# Tuning a minibinder against a Clp protease subunit

The target is the ATP-dependent Clp protease proteolytic subunit of Planctopirus limnophila: MKDELKNLGSDVTEVVIRINSVGGYVGEASAIYQLLKEHPANIHVKIDGEAISCASWIAMAGDKITIAEHGLMMVHDPSTWISGTADDLRKEAEVLDSYKEVIAGIYAARSGTDVEDVKKMMSDETWMTATQAKDKGFVDEISANKSKPEATNFKAVHIANWQMENIRRRQQLIEAANA

The starting binder has 73 residues: SSKGRTLELWLNLDRDTGEAELDGEDIIAVVIPNEDTATIYYKDGDEVKAITMPRSEYSLADFIAFVFDYTAQ

The site centres on the target's strand from Glu14 to Ile19, which pairs backbone to backbone with the binder's first strand. Alongside, the binder's helix lies against target Glu28, Ile32, Leu35 and Leu36. Nothing here is measured in a lab: both the structures and the effect of each change come from computation. Each round makes substitutions in the template, the best binder so far, and is compared with it.

## Round 1: Positions 11 and 66

With alanine in place of Leu11 and valine in place of Phe66, computed binding holds level, and the template stays. Ala11, on the first strand, loses target Ile17 but keeps Ile19 and the backbone hydrogen bond to Arg18. In the helix, Val66 still touches target Met1 but not Leu5. The lost packing appears dispensable.

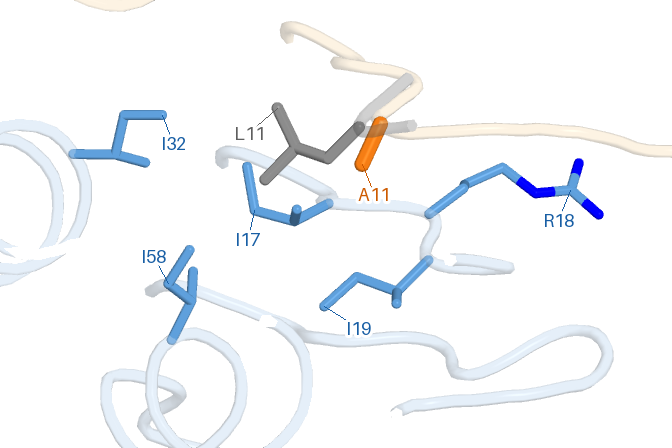
Alanine in place of Leu11 near target Ile17, Arg18 and Ile19, with the old side chain gray, the new one orange and target residues blue. These views use one predicted model apiece and draw its polar contacts as dashes; only those that persist from model to model count as bonds in the text.

## Round 2: Positions 34 and 61

Histidine in place of Asn34 and leucine in place of Ala61 bring computed binding down. Loop position 34 has no consistent contact either way. In the helix, Leu61 gives up alanine's backbone hydrogen bond to target Glu28 and meets Ala31, Ile32 and Leu35. The binder shifts, and its Leu60, Ile64 and Ala65 each lose packing.

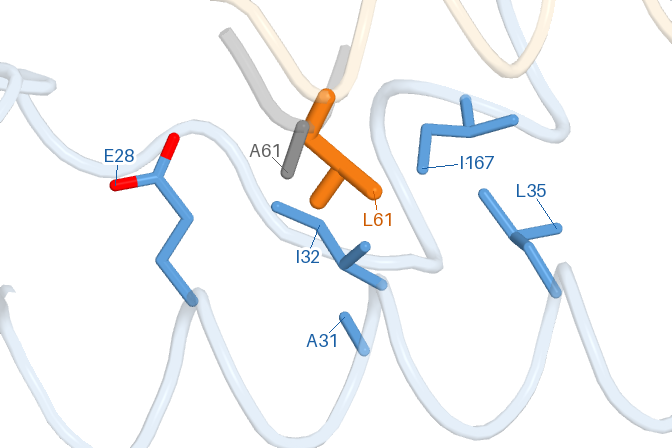
Leucine in place of Ala61 near target Glu28, Ile32 and Leu35, with the old binder superposed on the new pose.

## Round 3: Positions 7 and 13

Computed binding goes down with tyrosine in place of Leu7 and isoleucine in place of Leu13. No reliable complex emerges. Leu7 normally rests on target Val12 and pairs with the backbone of Glu14 and Val16, while loop residue Leu13 only grazes target Asn20. A ring might crowd the paired strands, though either substitution could be responsible.

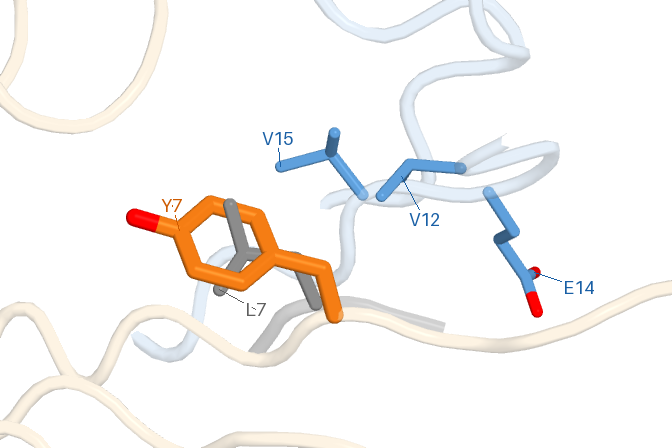
Tyrosine in place of Leu7 near target Val12, Glu14 and Val15, overlaid on the template's pose.

## Round 4: Positions 6 and 60

Valine in place of Thr6 and isoleucine in place of Leu60 leave computed binding about unchanged, so neither is kept. Valine, shaped much like threonine, still covers target Val16. Ile60 loses target Ile32 but retains the backbone hydrogen bond to Glu28.

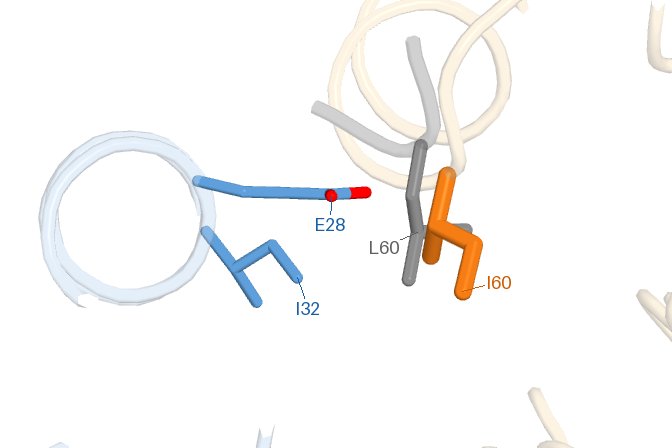
Isoleucine in place of Leu60 beside target Glu28 and Ile32.

## Round 5: Position 61

Leucine in place of Ala61, now alone, sends computed binding down. The binder moves, Leu61 only brushes target Leu35, and positions 60 and 61 both lose their backbone hydrogen bonds to target Glu28. As in round 2, the larger side chain seems to unseat the start of the helix.

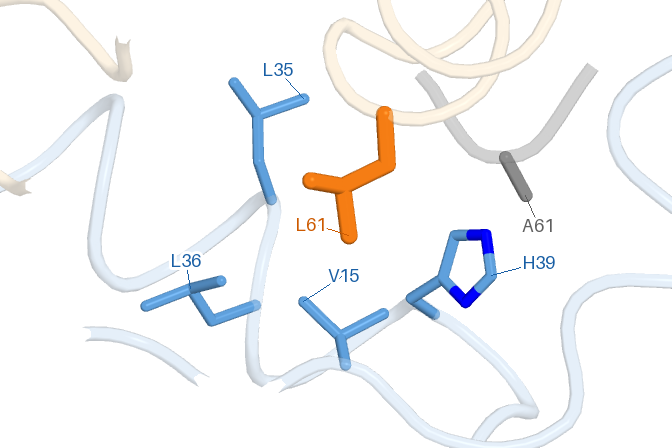
Leucine in place of Ala61 near target Leu35 and Leu36, with the old binder superposed on the new pose.

## Round 6: Positions 7 and 9

With alanine in place of Leu7 and phenylalanine in place of Leu9, computed binding goes down steeply. The binder cannot be placed with confidence. In the template, Leu9 lies on target Ile17 and bonds to the backbone of Val16 and Arg18. Shrinking one leucine while enlarging the other may spoil the fit that supports strand pairing.

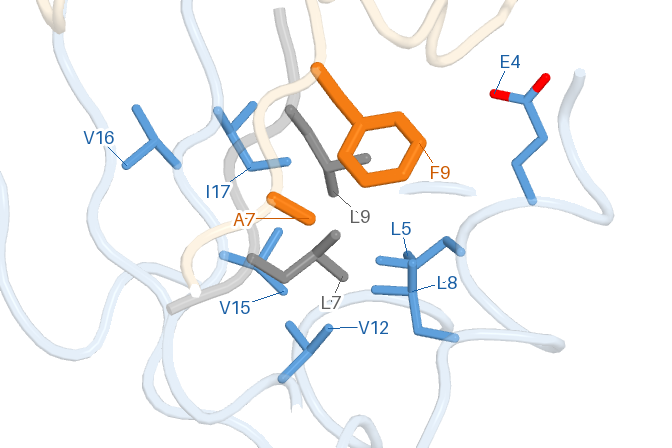
Alanine in place of Leu7 and phenylalanine in place of Leu9 near target Val12, Val15, Val16 and Ile17.

## Round 7: Position 20

Glutamine in place of Ala20 makes no real difference to computed binding and is dropped. This second-strand position has no lasting target contact with either side chain, though the binder shifts and its Phe66 leaves target Leu5.

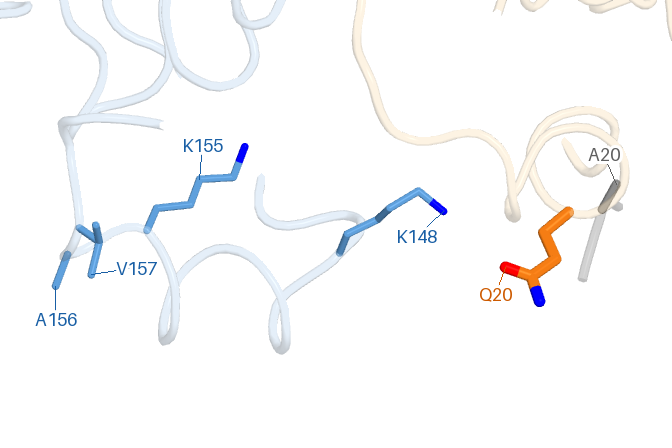
Glutamine in place of Ala20, with target Lys155, Ala156 and Val157.

## Round 8: Positions 7 and 70

Tryptophan in place of Leu7, together with asparagine in place of Tyr70, takes computed binding down. There is no dependable pose to inspect. Tryptophan may be too bulky beside target Val12, but the helix also loses the ring that lay against target Leu5 and Lys6.

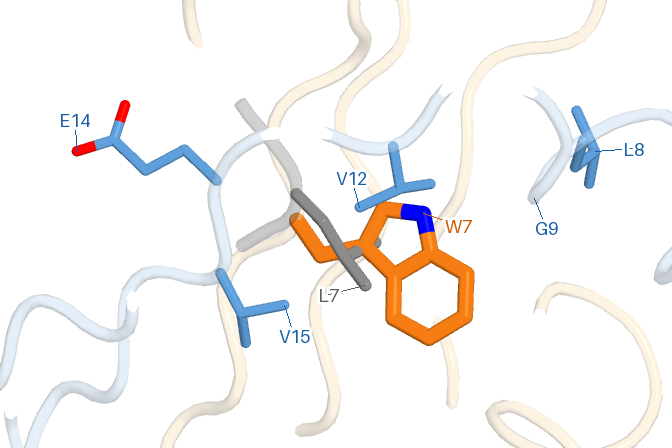
Tryptophan in place of Leu7 near target Leu8, Val12 and Val15.

## Round 9: Position 58

With glutamate in place of Tyr58, computed binding goes up sharply, and this becomes the template. The position is in the loop before the binder's helix. The pose shifts, but neither side chain holds a steady target contact, so the contacts do not explain the gain.

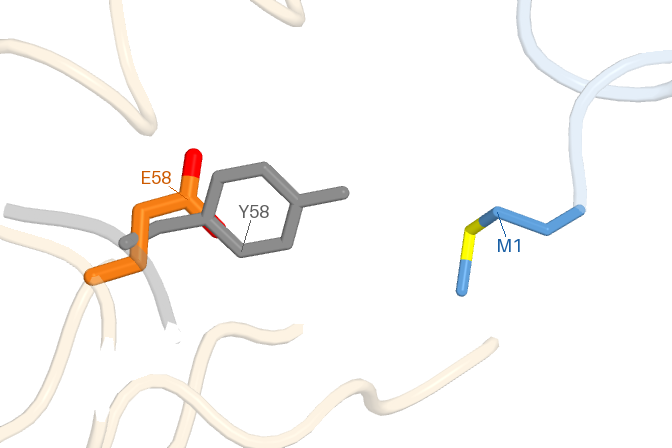
Glutamate in place of Tyr58, with target Met1.

## Round 10: Position 9

Computed binding stays about level with isoleucine in place of Leu9, and the template keeps leucine. Isoleucine preserves the packing on target Ile17 and the backbone bonds to Val16 and Arg18. A branched aliphatic side chain of the same size apparently serves equally well.

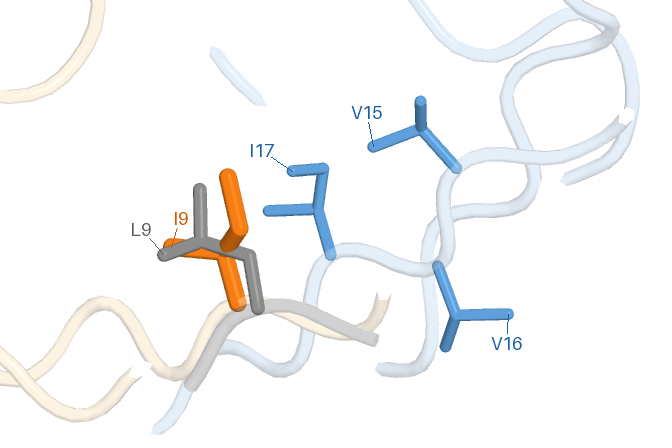
Isoleucine in place of Leu9 beside target Val15, Val16 and Ile17.

## Round 11: Positions 2 and 9

Histidine in place of Ser2 and methionine in place of Leu9 drive computed binding far down. The prediction settles on no convincing pose. Ser2 has no regular target contact, so suspicion falls on the long, flexible methionine, which may fit target Ile17 poorly, although it is not tested alone.

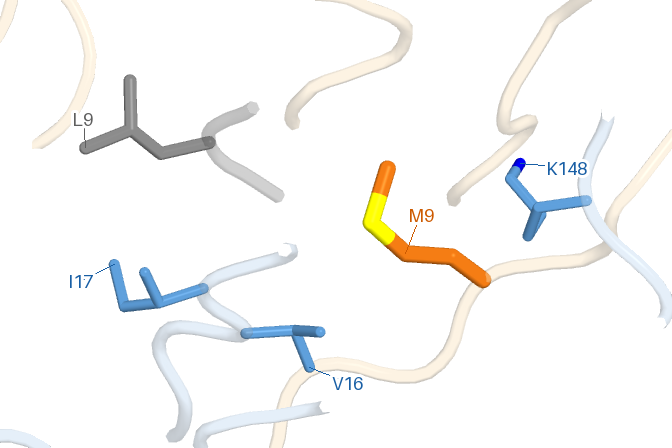
Methionine in place of Leu9 near target Val16 and Ile17, overlaid on the template's pose.

## Round 12: Positions 53 and 64

Computed binding goes down heavily with valine in place of Met53 and leucine in place of Ile64. The arrangement of the chains becomes uncertain. Met53, on the fifth strand, normally touches target Met1, and Ile64 sits against target Ile32 and Leu35. That hydrophobic patch may be sensitive to branching, but the two effects cannot be separated.

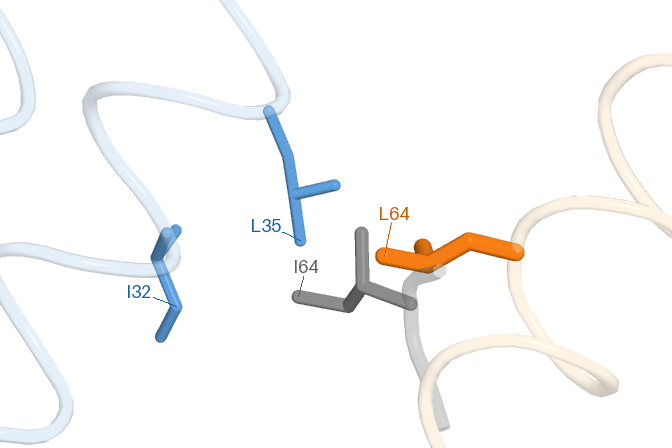
Leucine in place of Ile64 near target Ile32 and Leu35, overlaid on the template's pose.

## Round 13: Position 11

Phenylalanine in place of Leu11 pushes computed binding down. It keeps target Ile17 and adds a backbone bond to Asn20, but loses Ile32, which leucine reaches in this template. As the binder shifts, its Glu8 loses a salt bridge to target Arg18. Since alanine was tolerated in round 1, excess bulk is the likely problem.

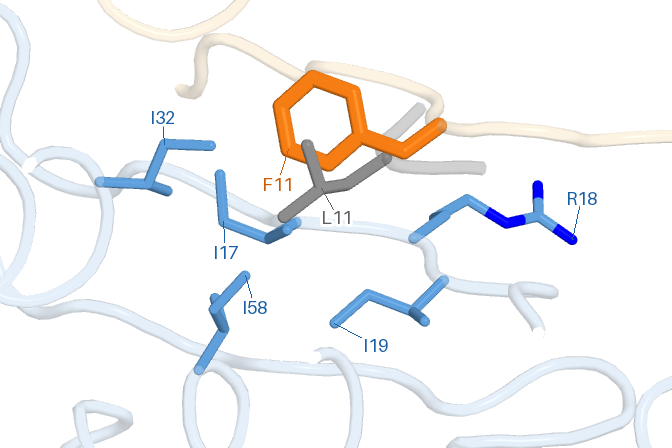
Phenylalanine in place of Leu11 near target Ile17, Arg18 and Ile32.

## Round 14: Position 6

With alanine in place of Thr6, computed binding goes down. Threonine here hydrogen-bonds to target Glu14 and lies against both Glu14 and Val16; alanine only touches Glu14. Valine was tolerated in round 4, on the earlier template, so the branched shape may matter more than the hydroxyl.

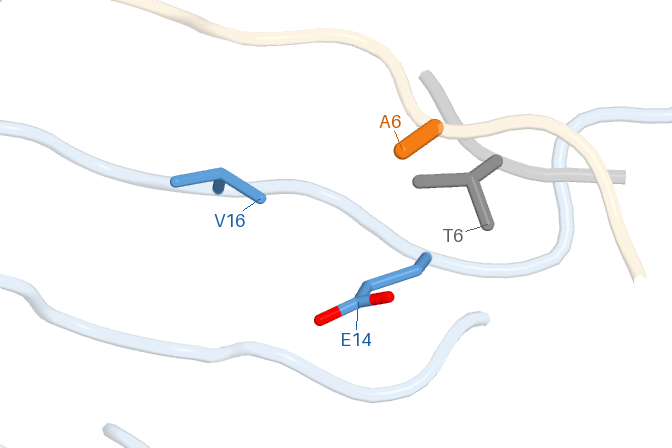
Alanine in place of Thr6 beside target Glu14 and Val16.

## Round 15: Positions 51 and 70

Methionine in place of Ile51 and glutamate in place of Tyr70 send computed binding down a long way. No trustworthy pose remains. The original residues both meet the target's N-terminal stretch, Ile51 at Glu4 and Tyr70 at Lys2, Leu5 and Lys6. Disturbing that packing is a plausible cause, though neither substitution is isolated.

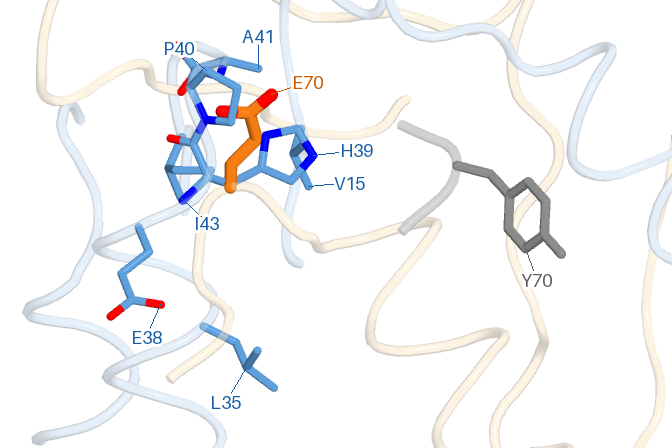
Glutamate in place of Tyr70 near target Leu35, Glu38 and His39, overlaid on the template's pose.

## Round 16: Positions 19 and 39

Computed binding goes up with isoleucine in place of Glu19 and isoleucine in place of Thr39, and both enter the template. Neither original residue has a steady target contact, nor does Ile39 on the fourth strand. Ile19, on the second, now meets target Ile159, a natural hydrophobic partner. The binder shifts, its Trp10 gaining target Lys155 and its Thr6 losing the hydrogen bond to target Glu14. Ile19 looks the likelier contributor, but is not tested separately.

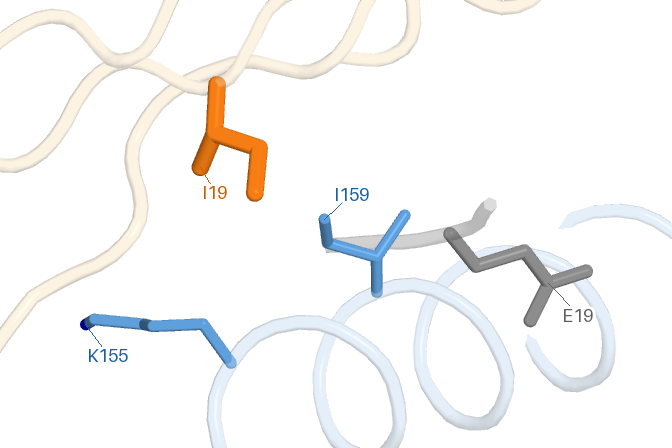
Isoleucine in place of Glu19 near target Lys155 and Ile159, with the old binder superposed on the new pose.

## Round 17: Positions 9 and 14

With methionine in place of Leu9 and glutamate in place of Asp14, computed binding goes down sharply. No credible pose is found. Loop residue Asp14 hydrogen-bonds to the backbone of target Val22 and Gly23, a geometry that the longer glutamate might miss. Methionine is also suspect after round 11.

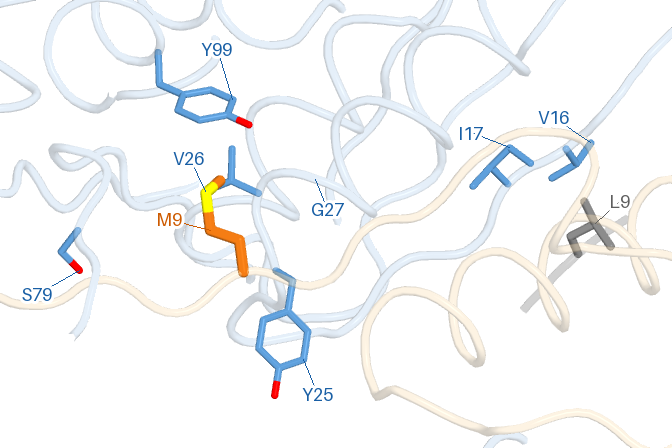
Methionine in place of Leu9 near target Val16 and Ile17, overlaid on the template's pose.

## The final design

The best design comes from round 16 and carries Ile19, Ile39 and Glu58: SSKGRTLELWLNLDRDTGIAELDGEDIIAVVIPNEDTAIIYYKDGDEVKAITMPRSEESLADFIAFVFDYTAQ

Its computed binding is far above that of the starting binder, and its interface is predicted with confidence.

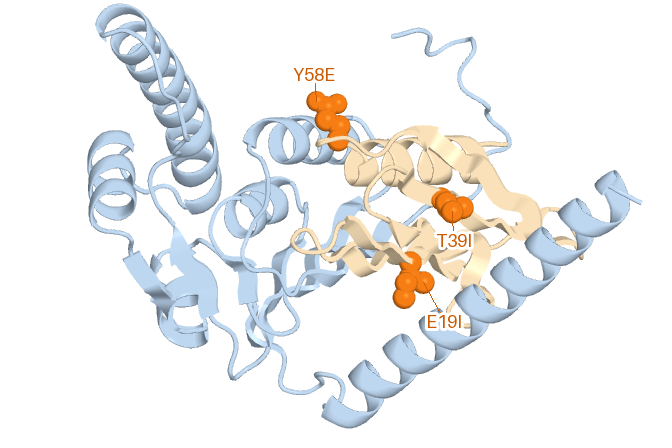
The final complex, with the target pale blue, the binder pale orange and the substituted side chains as orange spheres.

## What this target wants

The predictions favor a binder strand paired with target Glu14, Val16 and Arg18. Along it, they favor a branched residue at 6, leucine at 7, leucine or isoleucine at 9, and Glu8 opposite target Arg18. Position 11 tolerates alanine or leucine but disfavors phenylalanine. Rings or alanine at 7, and phenylalanine or methionine at 9, are best avoided, though each was tried only alongside another substitution.

In the modelled helix, the backbone of residues 59 to 61 bonds to target Glu28, with alanine preferred over leucine at 61. Binder Ile64, Ala65 and Phe68 cover the hydrophobic patch around target Leu35. Just before the helix, glutamate is strongly favored over tyrosine at 58, for reasons that remain unclear.

The final model also sets the binder's sheet against a target helix: binder Ile19 on target Ile159, binder Glu21 on target Lys155, and binder Val30, Tyr41 and Val48 on target Trp162. The predictions lean toward a hydrophobic side chain at 19, while the rest of this face remains untested.